Designing a nanobody against a Bradyrhizobium GDSL-type esterase/lipase

The target is a GDSL-type esterase/lipase family protein from an unclassified Bradyrhizobium, possibly a single domain of it. The site is a patch of largely hydrophobic strands, bordered by a helix and by loops that mix nonpolar, polar and acidic side chains.

Target sequence: SVKVVNASVNHDSAARGLARLNQSVTDDTDAVILELGGNDMLRGIEPNVTRTALAAILRNLETRQIVALLCGARPHTNFGDEYEKAFAAMFSGLASEYNVLFYPAFD

Starting binder, a 115-residue nanobody: EVQLVESGGGLVQTGDSLRLSCAASGSISGDHVMAWFRQAPGKQRELVARVLGENNTYYADFAKVRFTISRDTAKQTVYLQMSSLRPEDTAVYYCAVIDISGAYWGQGTQVTVSS

In silico complex, binder last:
């Protein structure tokens, strides 16, 4: 059977997701649905910080030949339109750079 | 629900070519990945190649030169053209469709490459 892992855990930042990646994604994993970054947005974390963590995750999965699917996040925040646009661009840029399937978030 | 049917496997000699096919039945709504994986005896299953949309492909290193993934979106079919086959390519080859809800797998098709 296939093993598909959702790498999201309650209220985790992308950095925390990276820190526990080897525990969450075992050797028998065929694909990962990556749902991180939304809590980063809610906390006002700079998009580049989140990008760095997500990129490291994607590189790890690529070298392990694990199929990655990236989910964007679009929670409502108090940080304004420019912040939200920067995060959206960060997600789409990662999906393009790593050639992974991208699911934008729906409100 | 989606069902996947692989075909095209068989016994061939080193240097031969094979074309594997995988047809999906049922409705695949939304964006998805179509992929080929393989599993040799005693080894873990490994990705061979996958395609996003019509032509966004990725290949494992062992497959980059010798294998080509393609798809016919209208027929919901993905192909794996394998050339210059070697005994180490001997494995069961599995087709997969992977999306936000998870993965659908075929039953596999055996490829055996004799020296």
């Amino acid at each position: 059977s296939v093993k598909v892992v959702n790498a999201s855990v309650n209220h985790d930042s992308a950095a925390r997701g990276l820190a526990r990646l080897n525990q969450s994604v075992t050797d028998d994993t065929d694909a990962v649905i990556l749902e991180l970054g939304g809590n980063d947005m809610l906390r006002g974390i700079e998009p580049n910080v989140t990008r760095t963590a997500l990129a490291a995750i994607l590189r790890n999965l690529e070298t392990r030949q694990i199929v990655a699917l990236l989910c964007g996040a679009r929670p409502h925040t108090n940080f304004g339109d420019e912040y939200e646009k920067a995060f959206a661009a960060m997600f789409s840029g990662l999906a393009s750079e790593y050639n992974v399937l991208f699911y934008p978030a729906f409100d | 629900e989606v069902q996947l049917v692989e075909s095209g496997g068989g016994l061939v000699q080193t240097g031969d070519s094979l074309r594997l096919s995988c047809a999906a039945s049922g409705s695949i709504s939304g964006d998805h990945v179509m992929a080929w994986f393989r599993q040799a005896p005693g080894k873990q299953r490994e990705l061979v190649a996958r395609v996003l949309g019509e032509n966004n492909t990725y290949y494992a290193d062992f497959a980059k030169v010798r294998f080509t993934i393609s798809r016919d979106t209208a027929k919901q079919t993905v192909y794996l053209q394998m050339s210059s086959l070697r005994p180490e390519d001997t494995a069961v080859y599995y087709c997969a469709v992977i999306d936000i809800s998870g993965a659908y797998w075929g039953q596999g098709t055996q490829v055996t490459v004799s020296s």

All structures and outcomes here are predictions from a structural model, plausible but not checked by experiment. Residues are numbered sequentially along each chain, without an antibody numbering scheme.

The starting nanobody meets the site with its three binding loops, CDR1, CDR2 and CDR3, and with part of its framework. Each mutant carries one or more swaps and is compared with the working design, the best one so far.

1. What does Ile98→Leu do in CDR3, where the isoleucine rests against the target's Ala31, Val67 and Leu69? The mutant is predicted to bind far worse, and the swap is dropped. The model finds no reliable placement for it. Leucine matches isoleucine in size and hydrophobicity, so the position of the branch probably matters in these surroundings.

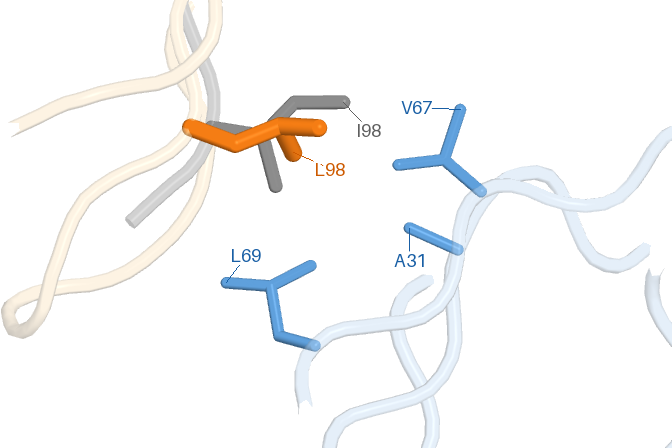
Ile98→Leu overlaid on the earlier pose, with the old side chain in gray, the new in orange, and target Ala31, Val67 and Leu69 in blue. Dashes in these pictures mark polar contacts in a single prediction; the text counts only contacts that most of the models share.

2. How does Arg50→Thr fare in CDR2, where the arginine lies against target Asn99 and hydrogen-bonds to its backbone? It comes out far behind in the prediction, so arginine stays. The binding position becomes uncertain, perhaps because threonine is too short to reach this target loop.

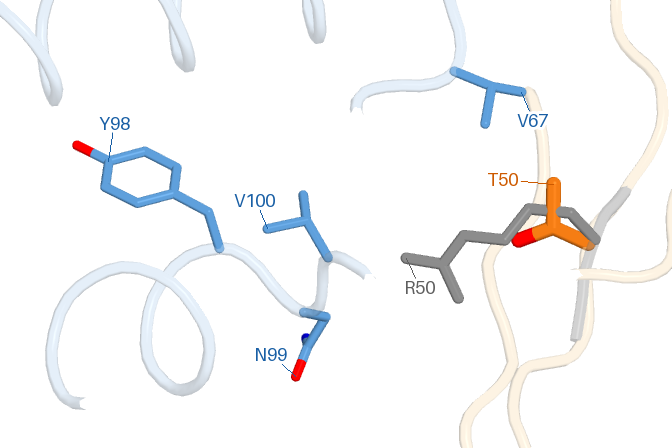
Arg50→Thr overlaid on the earlier pose, near target Tyr98, Asn99 and Val100.

3. What happens when Tyr58→Lys, Ile98→Leu and Ala103→Leu come together? Tyr58 in CDR2 touches target Glu62, while in CDR3 Ile98 covers target Ala31, Val67 and Leu69 and Ala103 meets target Val2. The modelled interface improves, and this becomes the working design. Lys58 forms a salt bridge with Glu62, and both leucines keep their predecessors' partners. Elsewhere, binder Asn56 gains a hydrogen bond to target Asn99, and binder Arg45 loses one to the backbone of target Ser1. The charge pair or the larger side chain at 103 may compensate for Leu98, which is predicted to be harmful alone.

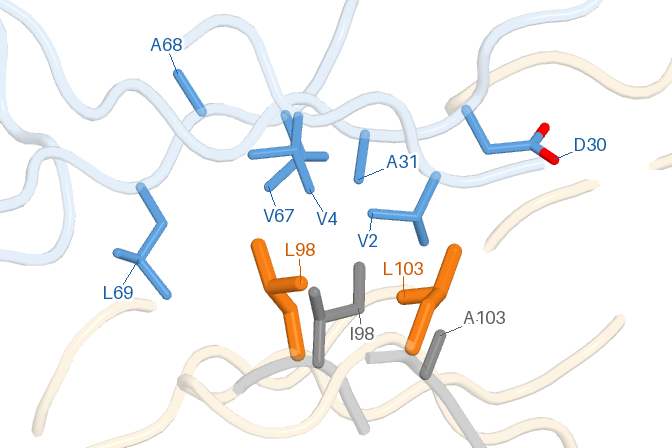
Ile98→Leu and Ala103→Leu beside target Val2, Ala31, Val67 and Leu69.

4. What comes of Val33→Ile in CDR1, where the valine sits against target Leu101? The swap is predicted to strengthen binding and is carried forward. The isoleucine keeps Leu101 and also reaches target Val67, so its extra carbon probably fills space between two hydrophobic side chains.

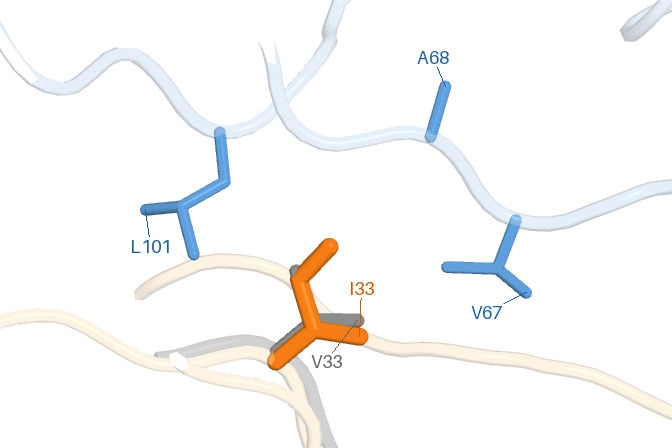
Val33→Ile beside target Val67, Ala68 and Leu101.

5. What is the effect of Ile33→Met, Arg50→Gln, Asn56→Thr and Tyr59→Asn? Binder Ile33 spans target Val67 and Leu101. In CDR2, Arg50 and Asn56 hydrogen-bond to target Asn99, and Tyr59 grazes target Gln65. The mutant comes out about level in the prediction and is not adopted. It sits differently: Met33 meets target Leu69 and Leu101, and Gln50 touches target Leu101 and Phe102, hydrogen-bonding to the latter's backbone. Thr56 skims target Phe106, and Asn59 has no lasting partner. The new contacts may roughly repay those lost.

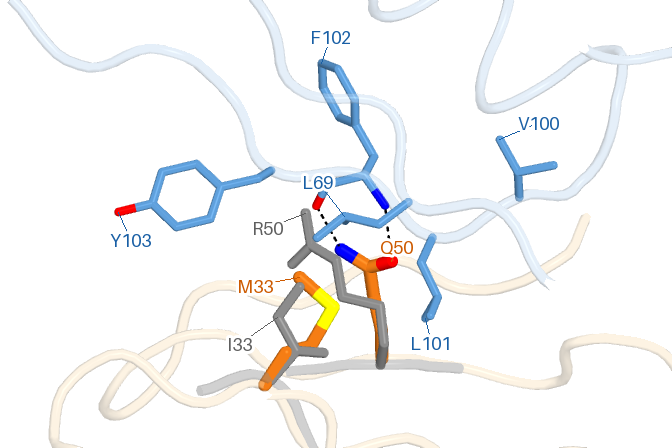
Ile33→Met and Arg50→Gln near target Leu69, Leu101 and Phe102, with the old binder overlaid on the new pose.

6. How does the design respond to Asp31→Ile, Lys58→Arg, Leu98→Glu and Gly102→Pro? Asp31 in CDR1 makes a backbone hydrogen bond to target Tyr103. Lys58 now lies against target Asn99 and bonds to the backbone of target Tyr98. Leu98 contacts target Ala31 and Leu69, and Gly102 in CDR3 brushes target Ile33. The modelled interface deteriorates sharply, and the swaps are discarded. No dependable pose emerges. Burying glutamate's charge against hydrophobic strands is a likely cost, though the other swaps may contribute.

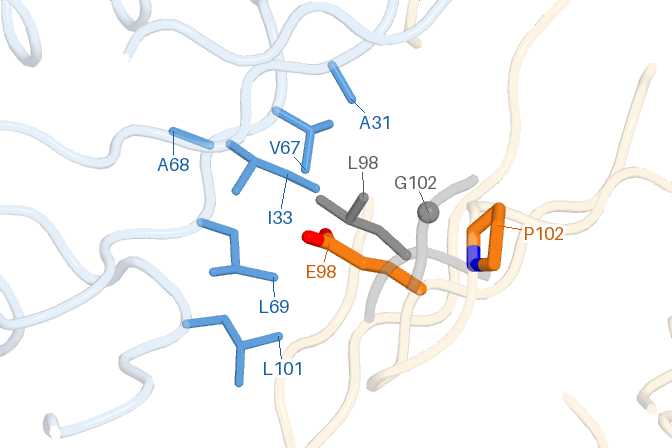
Leu98→Glu and Gly102→Pro overlaid on the earlier pose, near target Ala31, Ile33 and Leu69.

7. What does Asp31→Leu do alone, at the residue whose backbone bonds to target Tyr103? It is predicted to weaken binding greatly, so aspartate stays. Leu31 keeps the hydrogen bond and adds packing against Tyr103, which leaves the result unexplained by the contacts.

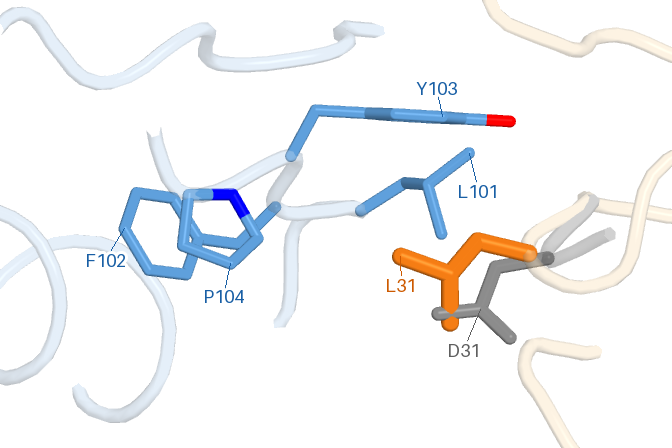
Asp31→Leu beside target Leu101, Phe102, Tyr103 and Pro104.

8. Where do Asn56→Arg, Tyr59→Ile and Ile100→Asn lead? Asn56 bonds to target Asn99, Tyr59 just reaches target Gln65, and Ile100 in CDR3 leans on target Tyr103. The mutant is predicted to bind much worse and is set aside. Its contacts cannot be read with confidence. Polar asparagine may suit the aromatic ring less well than isoleucine does, and arginine may be too long to preserve the bond at 56.

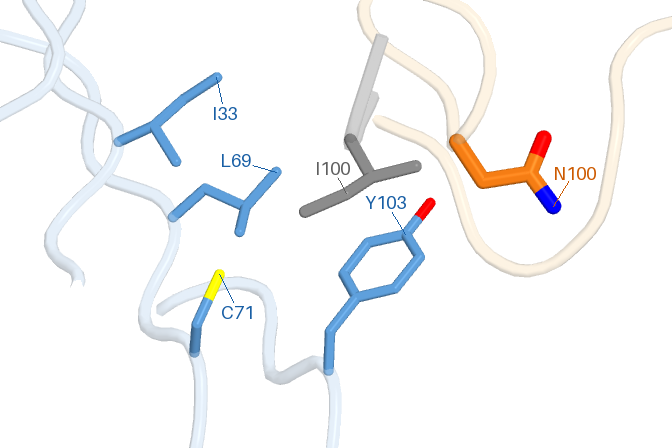
Ile100→Asn overlaid on the earlier pose, near target Ile33, Leu69, Cys71 and Tyr103.

9. What about Asn56→Val, Lys58→Arg, Leu98→Phe and Gly102→Ser? Asn56 and Lys58 hold the target around Tyr98 and Asn99, Leu98 touches target Ala31 and Leu69, and Gly102 grazes target Ile33. The set is predicted to be very harmful and is not kept. The model cannot settle on a placement. Valine lacks asparagine's hydrogen-bonding side chain, which may matter, but no one swap can be blamed.

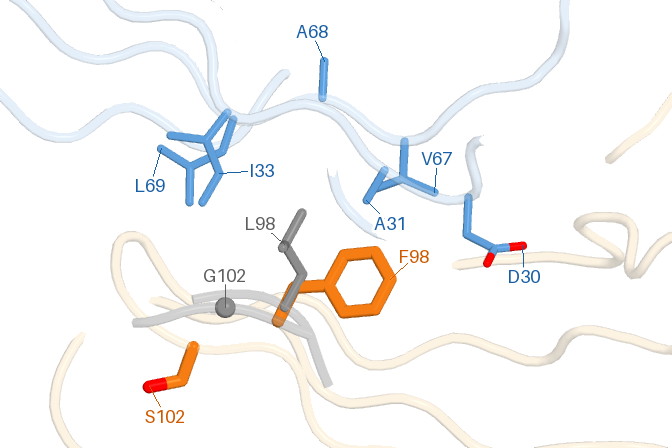
Leu98→Phe and Gly102→Ser overlaid on the earlier pose, near target Ala31, Ile33 and Leu69.

10. How does Leu52→Lys fare in CDR2, where the leucine nestles against target Val100 and Leu101? The mutant falls far behind in the prediction, and leucine stays. There is no trustworthy pose. Lysine probably brings a charge into a nonpolar contact where it would have to shed water without gaining a partner.

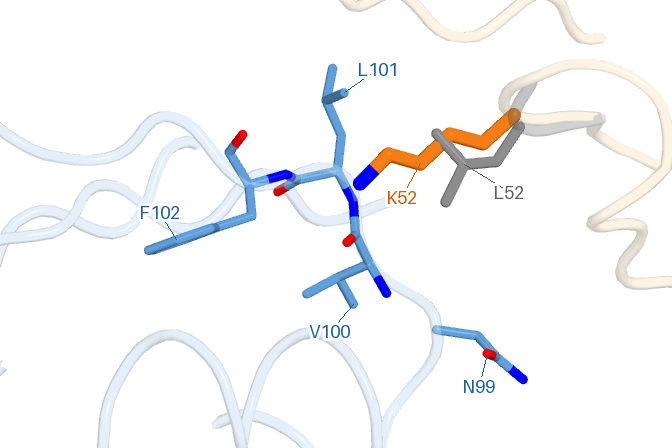
Leu52→Lys overlaid on the earlier pose, near target Val100, Leu101 and Phe102.

11. What follows from Arg50→Ile, Lys58→Ile, Tyr59→Ser and Leu103→Ile? Arg50 and Lys58 bond to the target backbone at Asn99 and Tyr98 respectively, Tyr59 brushes target Gln65, and Leu103 touches target Val2 and Ala31. Predicted binding weakens greatly, and the working design stands. The binder's position is left unresolved. Isoleucine side chains cannot donate hydrogen bonds, so CDR2 plausibly loses its polar hold, although the swaps are not tested separately.

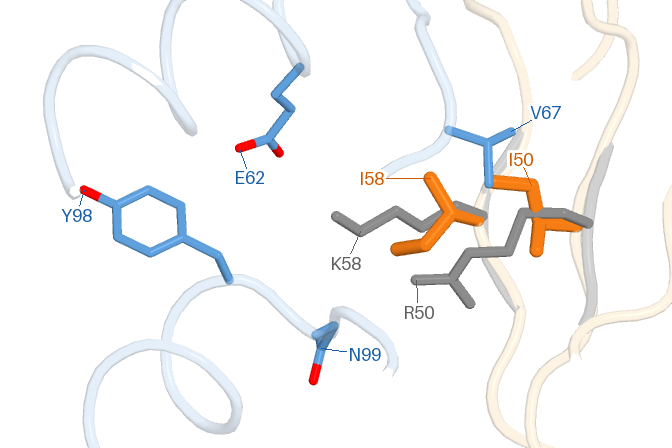
Lys58→Ile and Arg50→Ile overlaid on the earlier pose, near target Glu62, Tyr98 and Asn99.

12. What do Gly30→Ser, Asp31→Leu, Leu52→Ile and Leu98→Phe do together? Gly30 in CDR1 has no regular partner, Asp31 bonds through its backbone to target Tyr103, Leu52 meets target Val100 and Leu101, and Leu98 meets target Ala31 and Leu69. The mutant is predicted to bind better and becomes the working design. Phe98 spreads across target Ala31, Val32, Ile33, Val67, Ala68 and Leu69. Leu31 keeps the backbone bond and lies against target Leu101 and Tyr103, Ile52 retains the old partners, and Ser30 stays free. A broad ring covering hydrophobic strands is an attractive explanation. Yet Phe98 also appears in mutant 9 and Leu31 in mutant 7, both far behind, so the gain seems to depend on the combination.

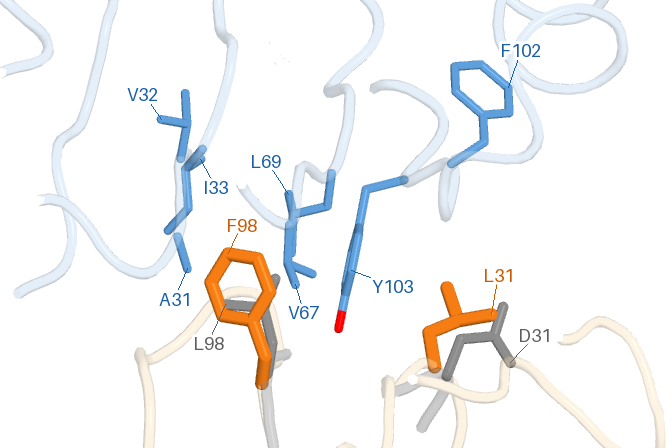
Leu98→Phe and Asp31→Leu beside target Ala31, Ile33, Val67, Leu69 and Tyr103.

13. What is the result of His32→Glu, Asn56→Lys, Phe98→Asp and Leu103→Ile? His32 in CDR1 skims target Leu101, Asn56 bonds to target Asn99, Phe98 covers the strands, and Leu103 touches target Val2. The modelled interface deteriorates severely, and none of the swaps is kept. No convincing pose remains. Trading the ring for a small charged group on a nonpolar surface is the most obvious suspect, though it is not isolated.

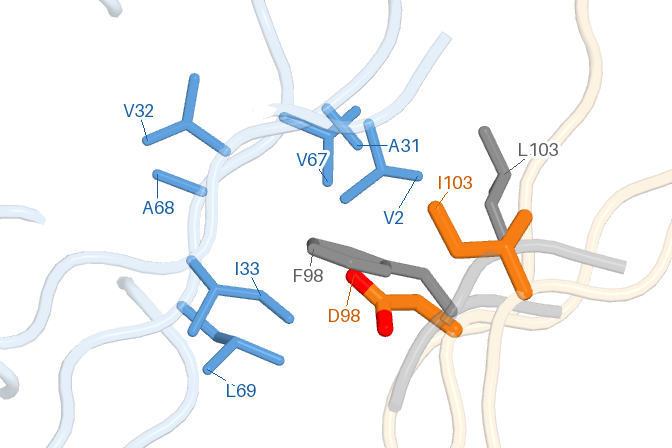
Phe98→Asp and Leu103→Ile overlaid on the earlier pose, near target Val2, Ala31, Val67 and Leu69.

14. What does Leu103→Phe do where the leucine rests on target Val2? It is predicted to be strongly harmful, so leucine stays. The ring touches target Val2 and Ala31, while binder Phe98 loses contact with target Ala68. Both rings now reach Ala31, suggesting that the newcomer crowds its neighbour.

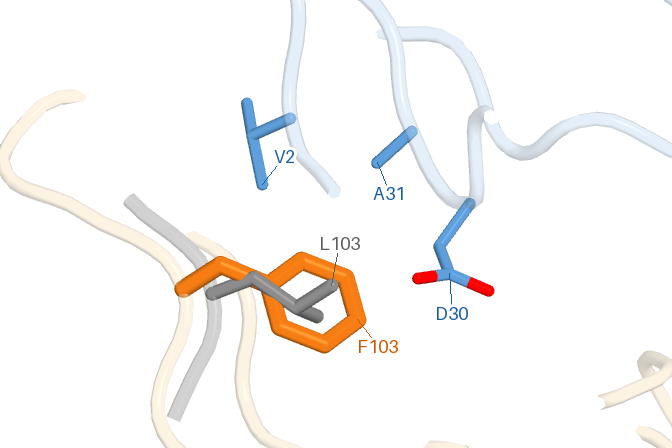
Leu103→Phe beside target Val2, Asp30 and Ala31.

15. How do Ile33→Leu, Phe98→Trp and Ile100→Trp fare? Binder Ile33 spans target Val67 and Leu101, Phe98 lies across the strands, and Ile100 holds target Tyr103 by packing and a backbone hydrogen bond. This mutant comes out far behind in the prediction and is dropped. It cannot be placed reliably. Two tryptophans may be more than the space beneath CDR3 can take, and the altered branching at 33 could add to the cost.

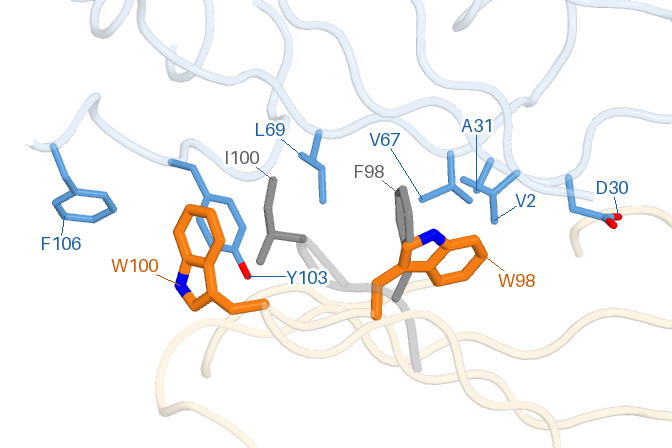
Phe98→Trp and Ile100→Trp overlaid on the earlier pose, near target Ala31, Val67, Leu69 and Tyr103.

16. What happens with Ser29→Thr, Leu31→Val and Arg50→Phe? In CDR1, Ser29 and the Leu31 backbone hydrogen-bond to target Tyr103, and Leu31 also lies against that residue and target Leu101. Arg50 bonds to the backbone of target Asn99. The mutant is predicted to bind far worse, leaving the working design unchanged. Its pose is unclear. Phenylalanine cannot replace arginine's hydrogen bond, and two side chains that branch near the backbone may disturb the fit of CDR1.

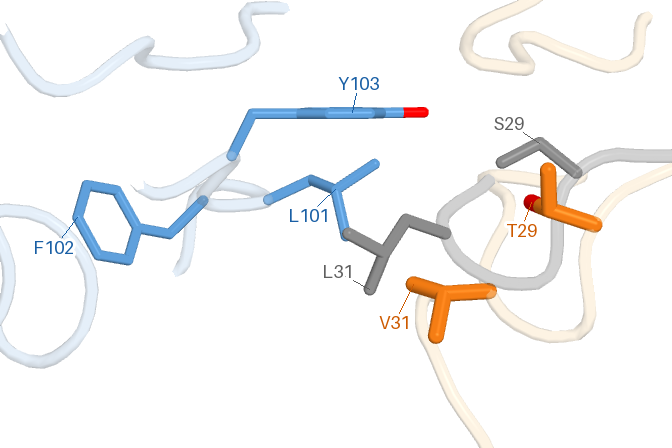
Leu31→Val and Ser29→Thr overlaid on the earlier pose, near target Leu101, Phe102 and Tyr103.

17. What does Ile100→Leu change, given that the isoleucine leans on target Tyr103 and bonds to it through the backbone? The swap is predicted to be harmless but brings no clear gain, so isoleucine stays. Leucine keeps both interactions, suggesting that this position accepts either branching pattern.

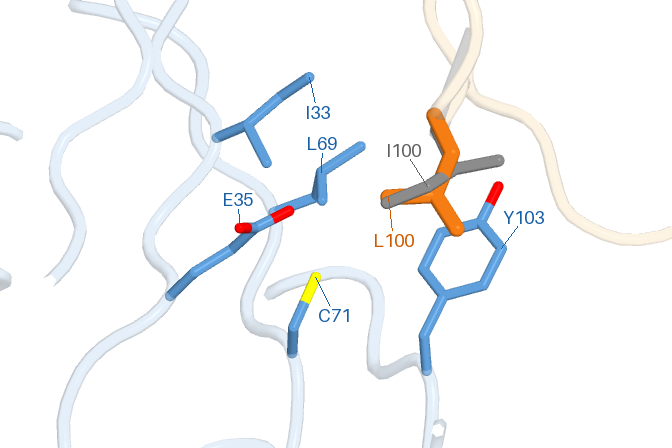
Ile100→Leu beside target Ile33, Leu69, Cys71 and Tyr103.

The best design overall is mutant 12, which is predicted to bind far better than the starting nanobody and has a confidently modelled interface. Relative to the start, it carries Gly30→Ser, Asp31→Leu, Val33→Ile, Leu52→Ile, Tyr58→Lys, Ile98→Phe and Ala103→Leu.

Final sequence: EVQLVESGGGLVQTGDSLRLSCAASGSISSLHIMAWFRQAPGKQRELVARVIGENNTKYADFAKVRFTISRDTAKQTVYLQMSSLRPEDTAVYYCAVFDISGLYWGQGTQVTVSS

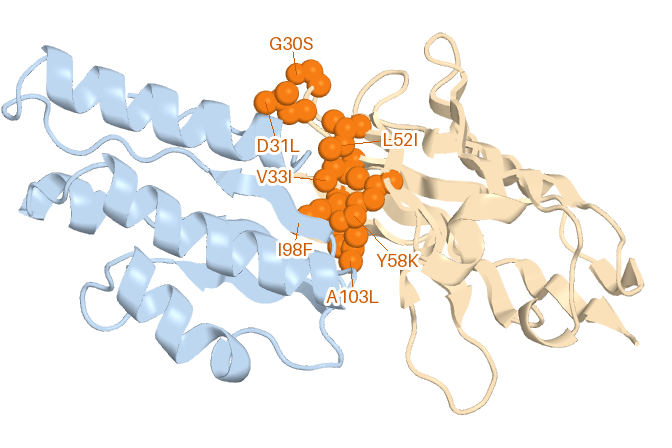
The whole final complex, with the target in pale blue, the binder in pale orange, and side chains that differ from the start as orange spheres.

The predictions favor a closely fitted hydrophobic centre. On the binder, that means phenylalanine at 98 over the target's strands, isoleucine at 33 between target Val67 and Leu101, and leucine at 103 against target Val2. Leucine or isoleucine serves at 52, against target Val100 and Leu101, and at 100, against target Tyr103. Only Val33→Ile is predicted to be helpful as a single swap. Binder Phe98 and Leu31 come out ahead together with Ser30 and Ile52, and are best treated as a set.

Around that centre, the favored design keeps polar partners: Ser29 and the backbones of 31 and 100 for target Tyr103, Arg50 and Asn56 for target Asn99, and Lys58 for target Glu62. Its framework meets target Asp30 with a salt bridge from Arg45 and packing from Phe37 and Trp105.

The predictions argue against lysine at binder position 52, threonine at 50 and phenylalanine at 103 next to Phe98. With less certainty, because the swaps come in groups, they also disfavor acids at 98, asparagine at 100 and paired tryptophans in CDR3. Shape appears to count alongside hydrophobicity, so even a conservative swap needs judging together with its neighbours.